The target was a toxin from Gammaproteobacteria.

Target sequence: MYELSEAAAKDIEQILQRSIVDFGLAQTEIYFHSLKTCLELLGENPGMGGGADDIRQGYRRFAHESHVIFYRASEQGILVVRILHKRMDANKHIEK

Starting nanobody, numbered sequentially along its chain: EVQLVESGGGLVQAGGSLRLSCVASGITIRGLRLAWYRQPPGNERDWVATIDGDLLFYADSVKGRFTVSRDNAKNTLYLQMNSLEPEDTATYYCWDHESKIWGQGTLVTVSS

The predicted pose of the binder on its target:
Amino acid sequence: MYELSEAAAKDIEQILQRSIVDFGLAQTEIYFHSLKTCLELLGENPGMGGGADDIRQGYRRFAHESHVIFYRASEQGILVVRILHKRMDANKHIEK
Amino acid sequence: EVQLVESGGGLVQAGGSLRLSCVASGITIRGLRLAWYRQPPGNERDWVATIDGDLLFYADSVKGRFTVSRDNAKNTLYLQMNSLEPEDTATYYCWDHESKIWGQGTLVTVSS
Repeated sequence: MYELSEAAAKDIEQILQRSIVDFGLAQTEIYFHSLKTCLELLGENPGMGGGADDIRQGYRRFAHESHVIFYRASEQGILVVRILHKRMDANKHIEK
Repeated sequence: EVQLVESGGGLVQAGGSLRLSCVASGITIRGLRLAWYRQPPGNERDWVATIDGDLLFYADSVKGRFTVSRDNAKNTLYLQMNSLEPEDTATYYCWDHESKIWGQGTLVTVSS
């Protein structure tokens, strides 16, 4: 099971809105399905990503397509904390 | 009755390659979410790769080295494993998400 933080939910909304503008609705639906499947797999297998303690202690990360999913363990599987474009430097966009 | 039967495991030197097969019966695998897991000796079962329709997902530890695929005509799931290392030593299992059925497993041993 996965849960979304408010920030991660906002990240997803912005990704989808940008994707509709750049690639159209049909391609965006395909990407959203792929992203949802990836989040489900992370919830079922929390250890499948790599460590992200360099960003925040206890965080993990998993690259999916053009984005990196940042998450941590929770009682119900995982909590997704952010989803950032892979071109974004997480150290520059997350306070050090 | 749904059955998954893995094969293709064996002993291989580091840097080598193996292709694992998982033959399904009792279900048609076209479009299904199927996965490979592995259990290293004395450790818990770890996720390796998933195919869901045309979507492919890999654990970070195997990205770029392993490829999951399916052959619908043969009702068979494959795992192509390249650049094998001793840490890849494990019993490999295929798994069907819908039926929740595991195969019996096939042992891969990678020597240094």

All structures and binding effects here were computed rather than measured, and may be mistaken.

## Round 1: D52Y and F57T

Swapping D52Y and F57T into the nanobody's CDR2 was predicted to destabilize the complex severely. In the starting design, which remained the parent sequence, D52 rested on target T37, while the F57 ring lay against target T37, C38, L41 and H64. The variant could not be placed reliably on the toxin. Loss of the ring was a plausible cause, but the two swaps were not separated.

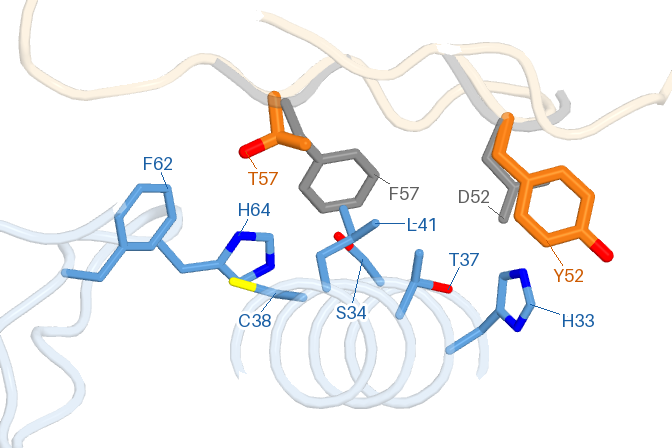
F57T and D52Y overlaid on the parent's pose near target T37, C38, L41 and H64, with old side chains gray, new ones orange and target residues blue. The close-ups each come from a single predicted structure, whose polar contacts are dashed; the text follows the consensus of the predictions, so the two can differ.

## Round 2: L55Y and F57E

With L55Y and F57E, the nanobody was expected to be a much weaker binder. Its L55 had leaned on target S34, next to the patch covered by F57, and no dependable binding geometry emerged without them. Burying glutamate beside target L41 would probably be costly, though the bulkier tyrosine may also have contributed.

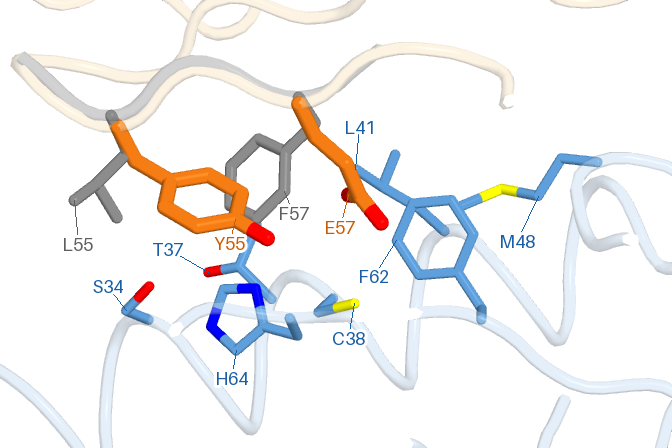
F57E and L55Y overlaid on the parent's pose near target S34, C38 and L41.

## Round 3: L55I and Y58D

The pair L55I and Y58D left predicted stability essentially unchanged and was not kept. Isoleucine met target S34 as leucine had, and binder position 58 only grazed target F62 with either side chain. Binder D52 gained hydrogen bonds to target H33 and T37, without net benefit.

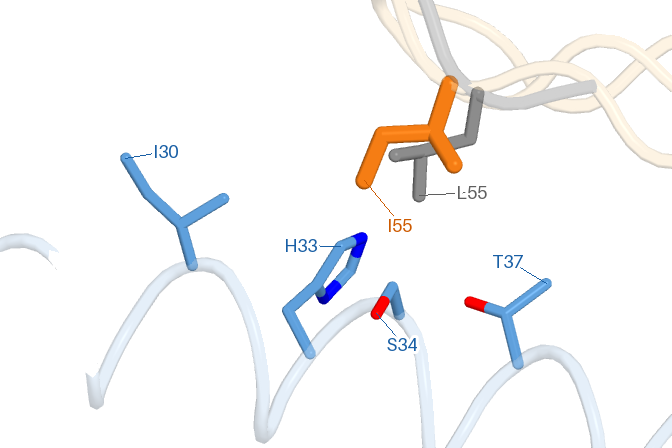
L55I beside target I30, H33, S34 and T37.

## Round 4: D52H and A59K

A variant carrying D52H and A59K was expected to bind about as well as the parent sequence, which stayed in place. Histidine only brushed target T37, and lysine gave up alanine's faint contact with target M48. A new salt bridge between binder R33 and target E44 may have offset these small losses.

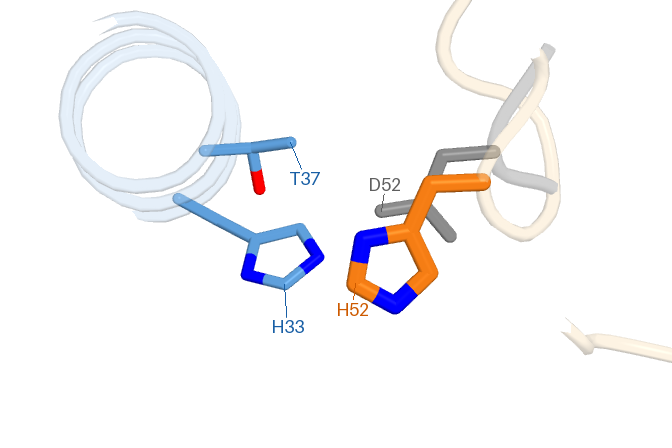
D52H beside target H33 and T37.

## Round 5: T50G

The single CDR2 swap T50G was predicted to stabilize the complex and entered the parent sequence. Threonine had rested on target L41, whereas glycine made no lasting contact. However, binder A59 now settled against target M48, and binder D60 against target G50. Removing a side chain may have let the neighbouring surface sit closer.

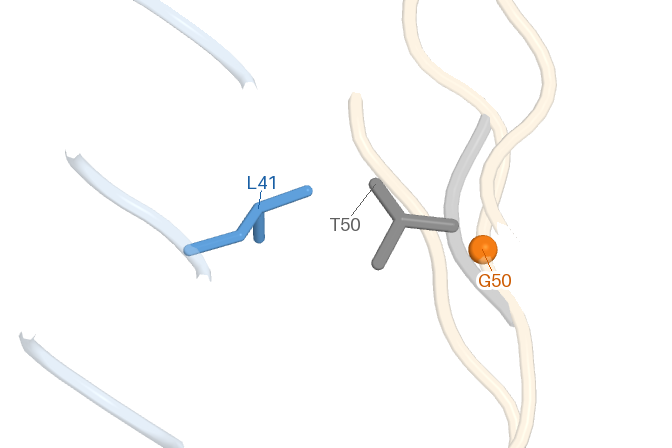
T50G beside target L41.

## Round 6: F57L

On this new parent, F57L was expected to give a far weaker binder. Phenylalanine had spanned target T37, C38 and L41, and with leucine the nanobody found no convincing placement. Hydrophobicity alone seemed insufficient to replace the broad, flat ring.

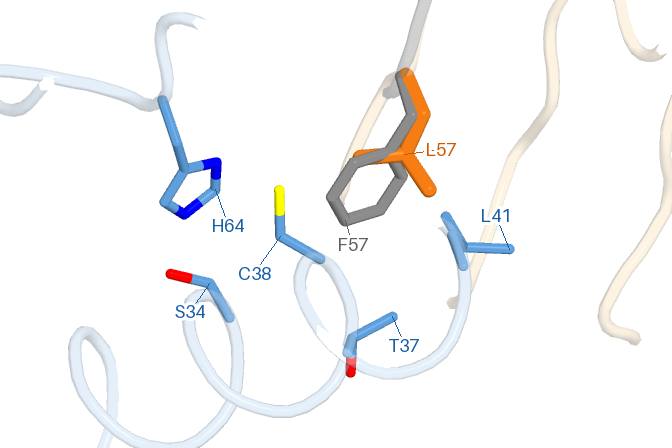
F57L overlaid on the parent's pose near target T37, C38 and L41.

## Round 7: F57S

F57S was predicted to destabilize the complex greatly. The binding geometry again became uncertain. Small, polar serine presumably could cover little of the helical surface at target T37, C38 and L41.

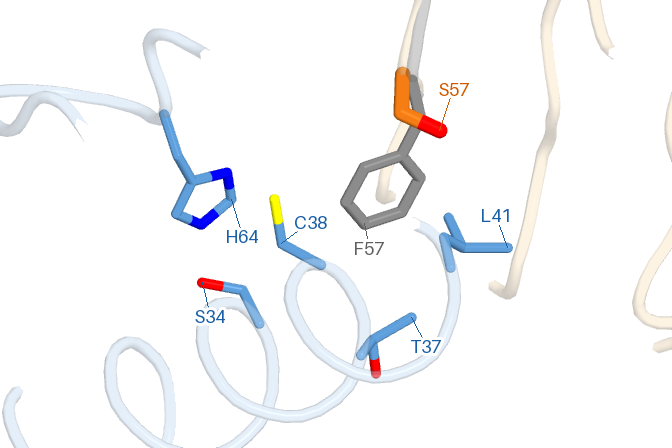
F57S overlaid on the parent's pose near target T37, C38 and L41.

## Round 8: R33K and F57D

Combining R33K in CDR1 with F57D produced what was expected to be a much weaker binder. Binder R33 had formed a salt bridge with target E40, but the variant's contacts could not be assigned reliably. Lysine preserved the positive charge, while aspartate put a charge in place of a nonpolar ring. The preceding rounds made F57D the likelier cause.

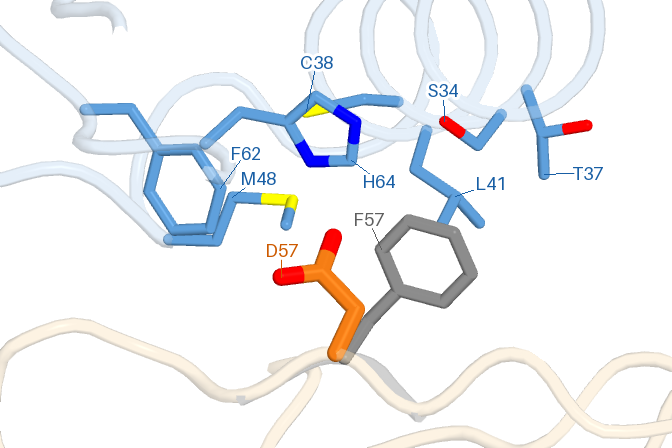
F57D overlaid on the parent's pose near target T37, C38, L41 and H64.

## Round 9: R33F and A59T

Together, R33F and A59T were predicted to destabilize the complex sharply. No trustworthy arrangement of the partners resulted. Phenylalanine could not reproduce arginine's salt bridge to target E40, and threonine added a branch where alanine fitted against target M48. Either change could have been responsible.

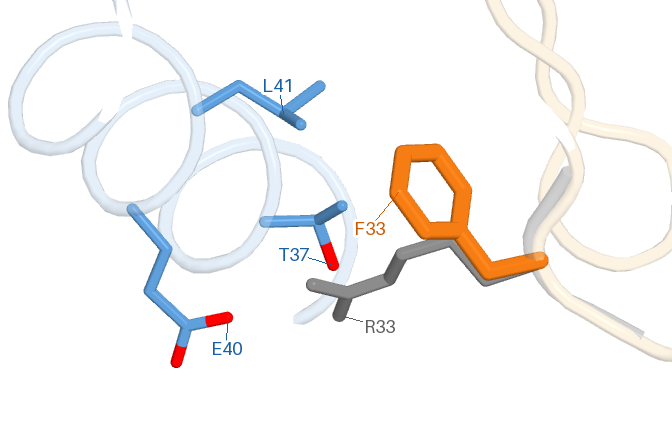
R33F overlaid on the parent's pose near target T37, E40 and L41.

## Round 10: D52Y and H97K

With D52Y and the CDR3 swap H97K, the nanobody was expected to be a stronger binder, and both were carried forward. Aspartate had scarcely reached target T37, but tyrosine lay across T37 and L41. Lysine turned histidine's glancing contact with target E44 into a salt bridge. Binder W47 also gained target L41 and binder F57 reached target H64, while the bridge from binder R33 to target E40 disappeared.

Both longer side chains plausibly helped, so neither could take sole credit. D52Y had also appeared in round 1, and its acceptance here pointed toward F57T as the earlier problem, although the background had changed.

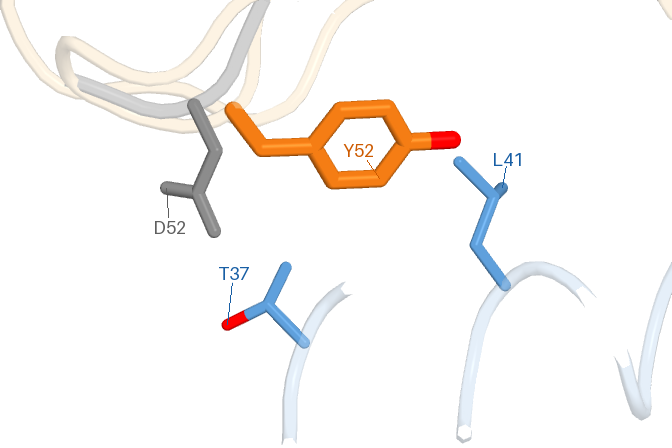
D52Y beside target T37 and L41.

## Round 11: F57L

Repeated on the updated parent sequence, F57L was predicted to destabilize the complex markedly. This time the contacts could be read: leucine retained target L41 but lost T37, C38 and H64. That supported the inference that this position needed the reach of the ring.

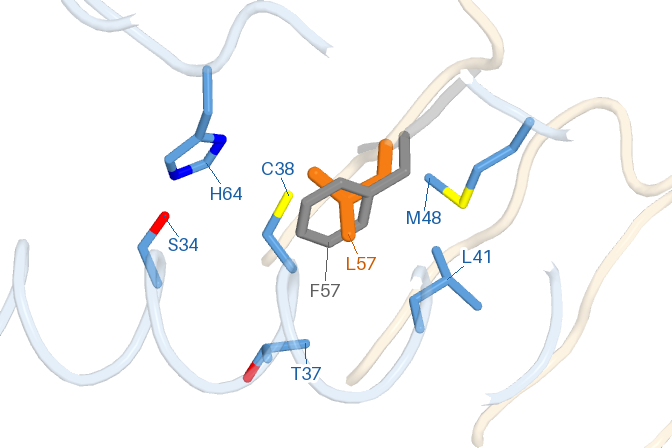
F57L beside target T37, C38, L41 and H64.

## Round 12: Y52V and A59V

The swaps Y52V and A59V were expected to make a far weaker binder. V52 touched target T37 but fell short of L41. V59 still met target M48, yet neighbouring binder D60 lost its backbone hydrogen bond to M48 and its contact with target G49. A new salt bridge from binder R33 to target E44 evidently did not compensate.

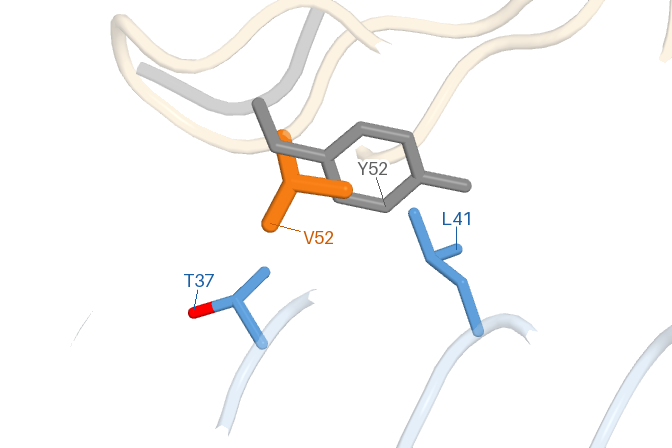
Y52V beside target T37 and L41.

## Round 13: A59V

Alone, A59V was predicted to destabilize the complex heavily, so it could have accounted for the previous result. Valine contacted target M48 just as alanine had, and the contacts did not explain the decline. A branched side chain may have fitted poorly so near the target loop.

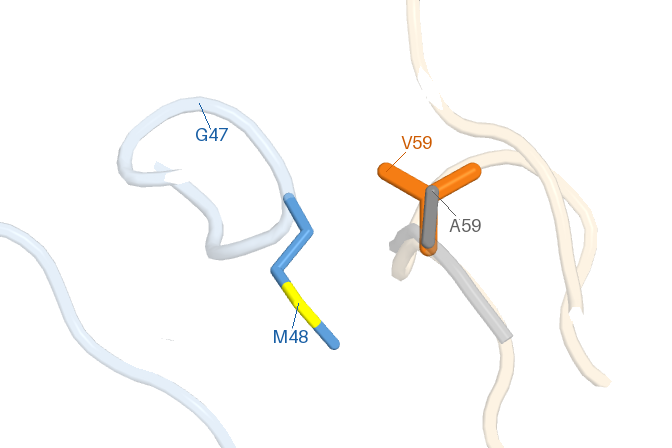
A59V beside target G47 and M48.

## Round 14: L32R and K100Q

L32R in CDR1 and K100Q in CDR3 were jointly predicted to stabilize the complex, and both joined the parent sequence. Neither position held a persistent contact with the toxin before or after, and binder F57 lost its contact with target H64. The interface therefore offered no clear reason for the gain.

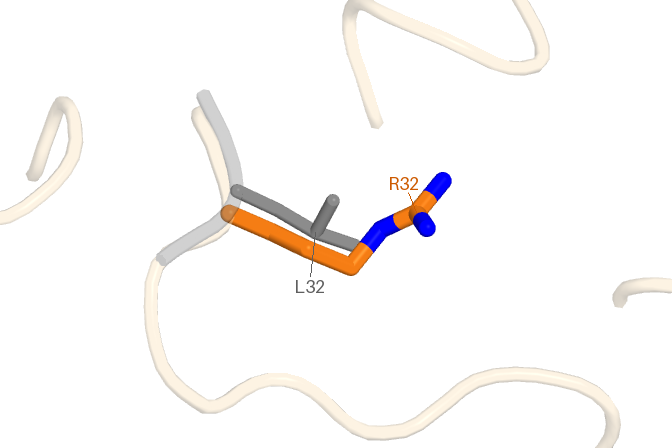
L32R, with no target residue near enough to be drawn.

## Round 15: A59F and K97R

The variant with A59F and K97R was expected to be a much weaker binder. It had no well-defined position on the toxin. Arginine could in principle still pair with target E44, so crowding of target M48 by phenylalanine seemed the more likely cause, though it was not tested alone.

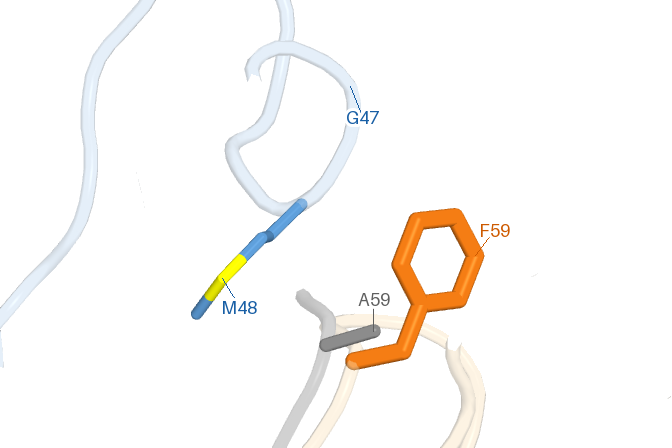
A59F overlaid on the parent's pose near target G47 and M48.

## Round 16: A59I and K97F

Introducing A59I with K97F was predicted to destabilize the complex severely. No reliable binding mode was found. Isoleucine brought branched bulk to the position facing target M48, as valine had, and phenylalanine removed the charge that paired with target E44. Both may have hurt.

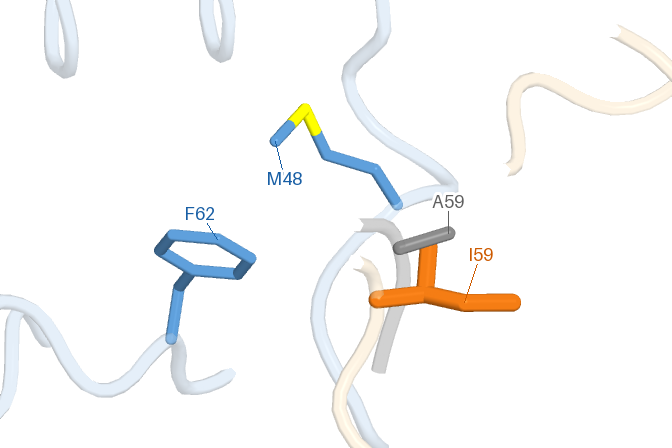
A59I beside target M48 and F62.

## What the predictions favored

The best design came from round 14 and carried L32R, T50G, D52Y, H97K and K100Q. It was expected to be a far stronger binder than the starting nanobody, and its interface was modelled with confidence.

Final sequence: EVQLVESGGGLVQAGGSLRLSCVASGITIRGRRLAWYRQPPGNERDWVAGIYGDLLFYADSVKGRFTVSRDNAKNTLYLQMNSLEPEDTATYYCWDKESQIWGQGTLVTVSS

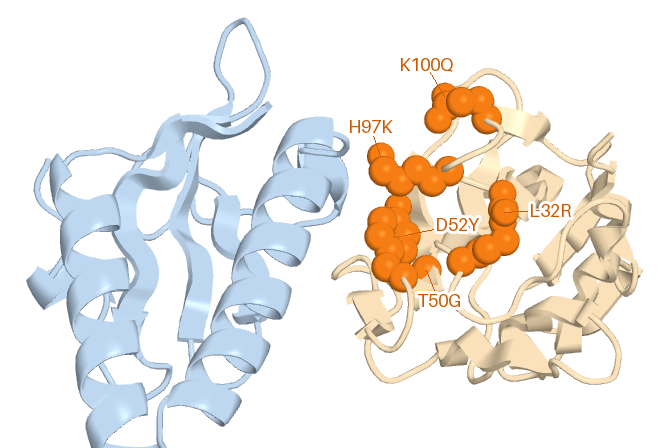
The final complex, with the target pale blue, the binder pale orange and side chains that differ from the start as orange spheres.

The predictions favored aromatic cover for the target helix bearing T37, C38 and L41, supplied by binder F57, Y52 and W47. Nearby, leucine or isoleucine at binder position 55 suited target S34. They also favored glycine at binder position 50, alanine at 59 against target M48, and lysine at 97 opposite target E44, although Y52 and K97 were gained as a pair. Unvaried framework residues completed the interface: binder Y37 hydrogen-bonded to target N45, binder D60 to the backbone of target M48, and binder K63 to the backbone of target A63.

The clearest thing to avoid was replacing binder F57, since every variant lacking it was predicted to bind far more weakly, though no other aromatic residue was tried. Next was enlarging binder A59. Lysine was tolerated there alongside D52H before T50G, but once alanine had settled against target M48, the predictions consistently favored keeping that side chain small.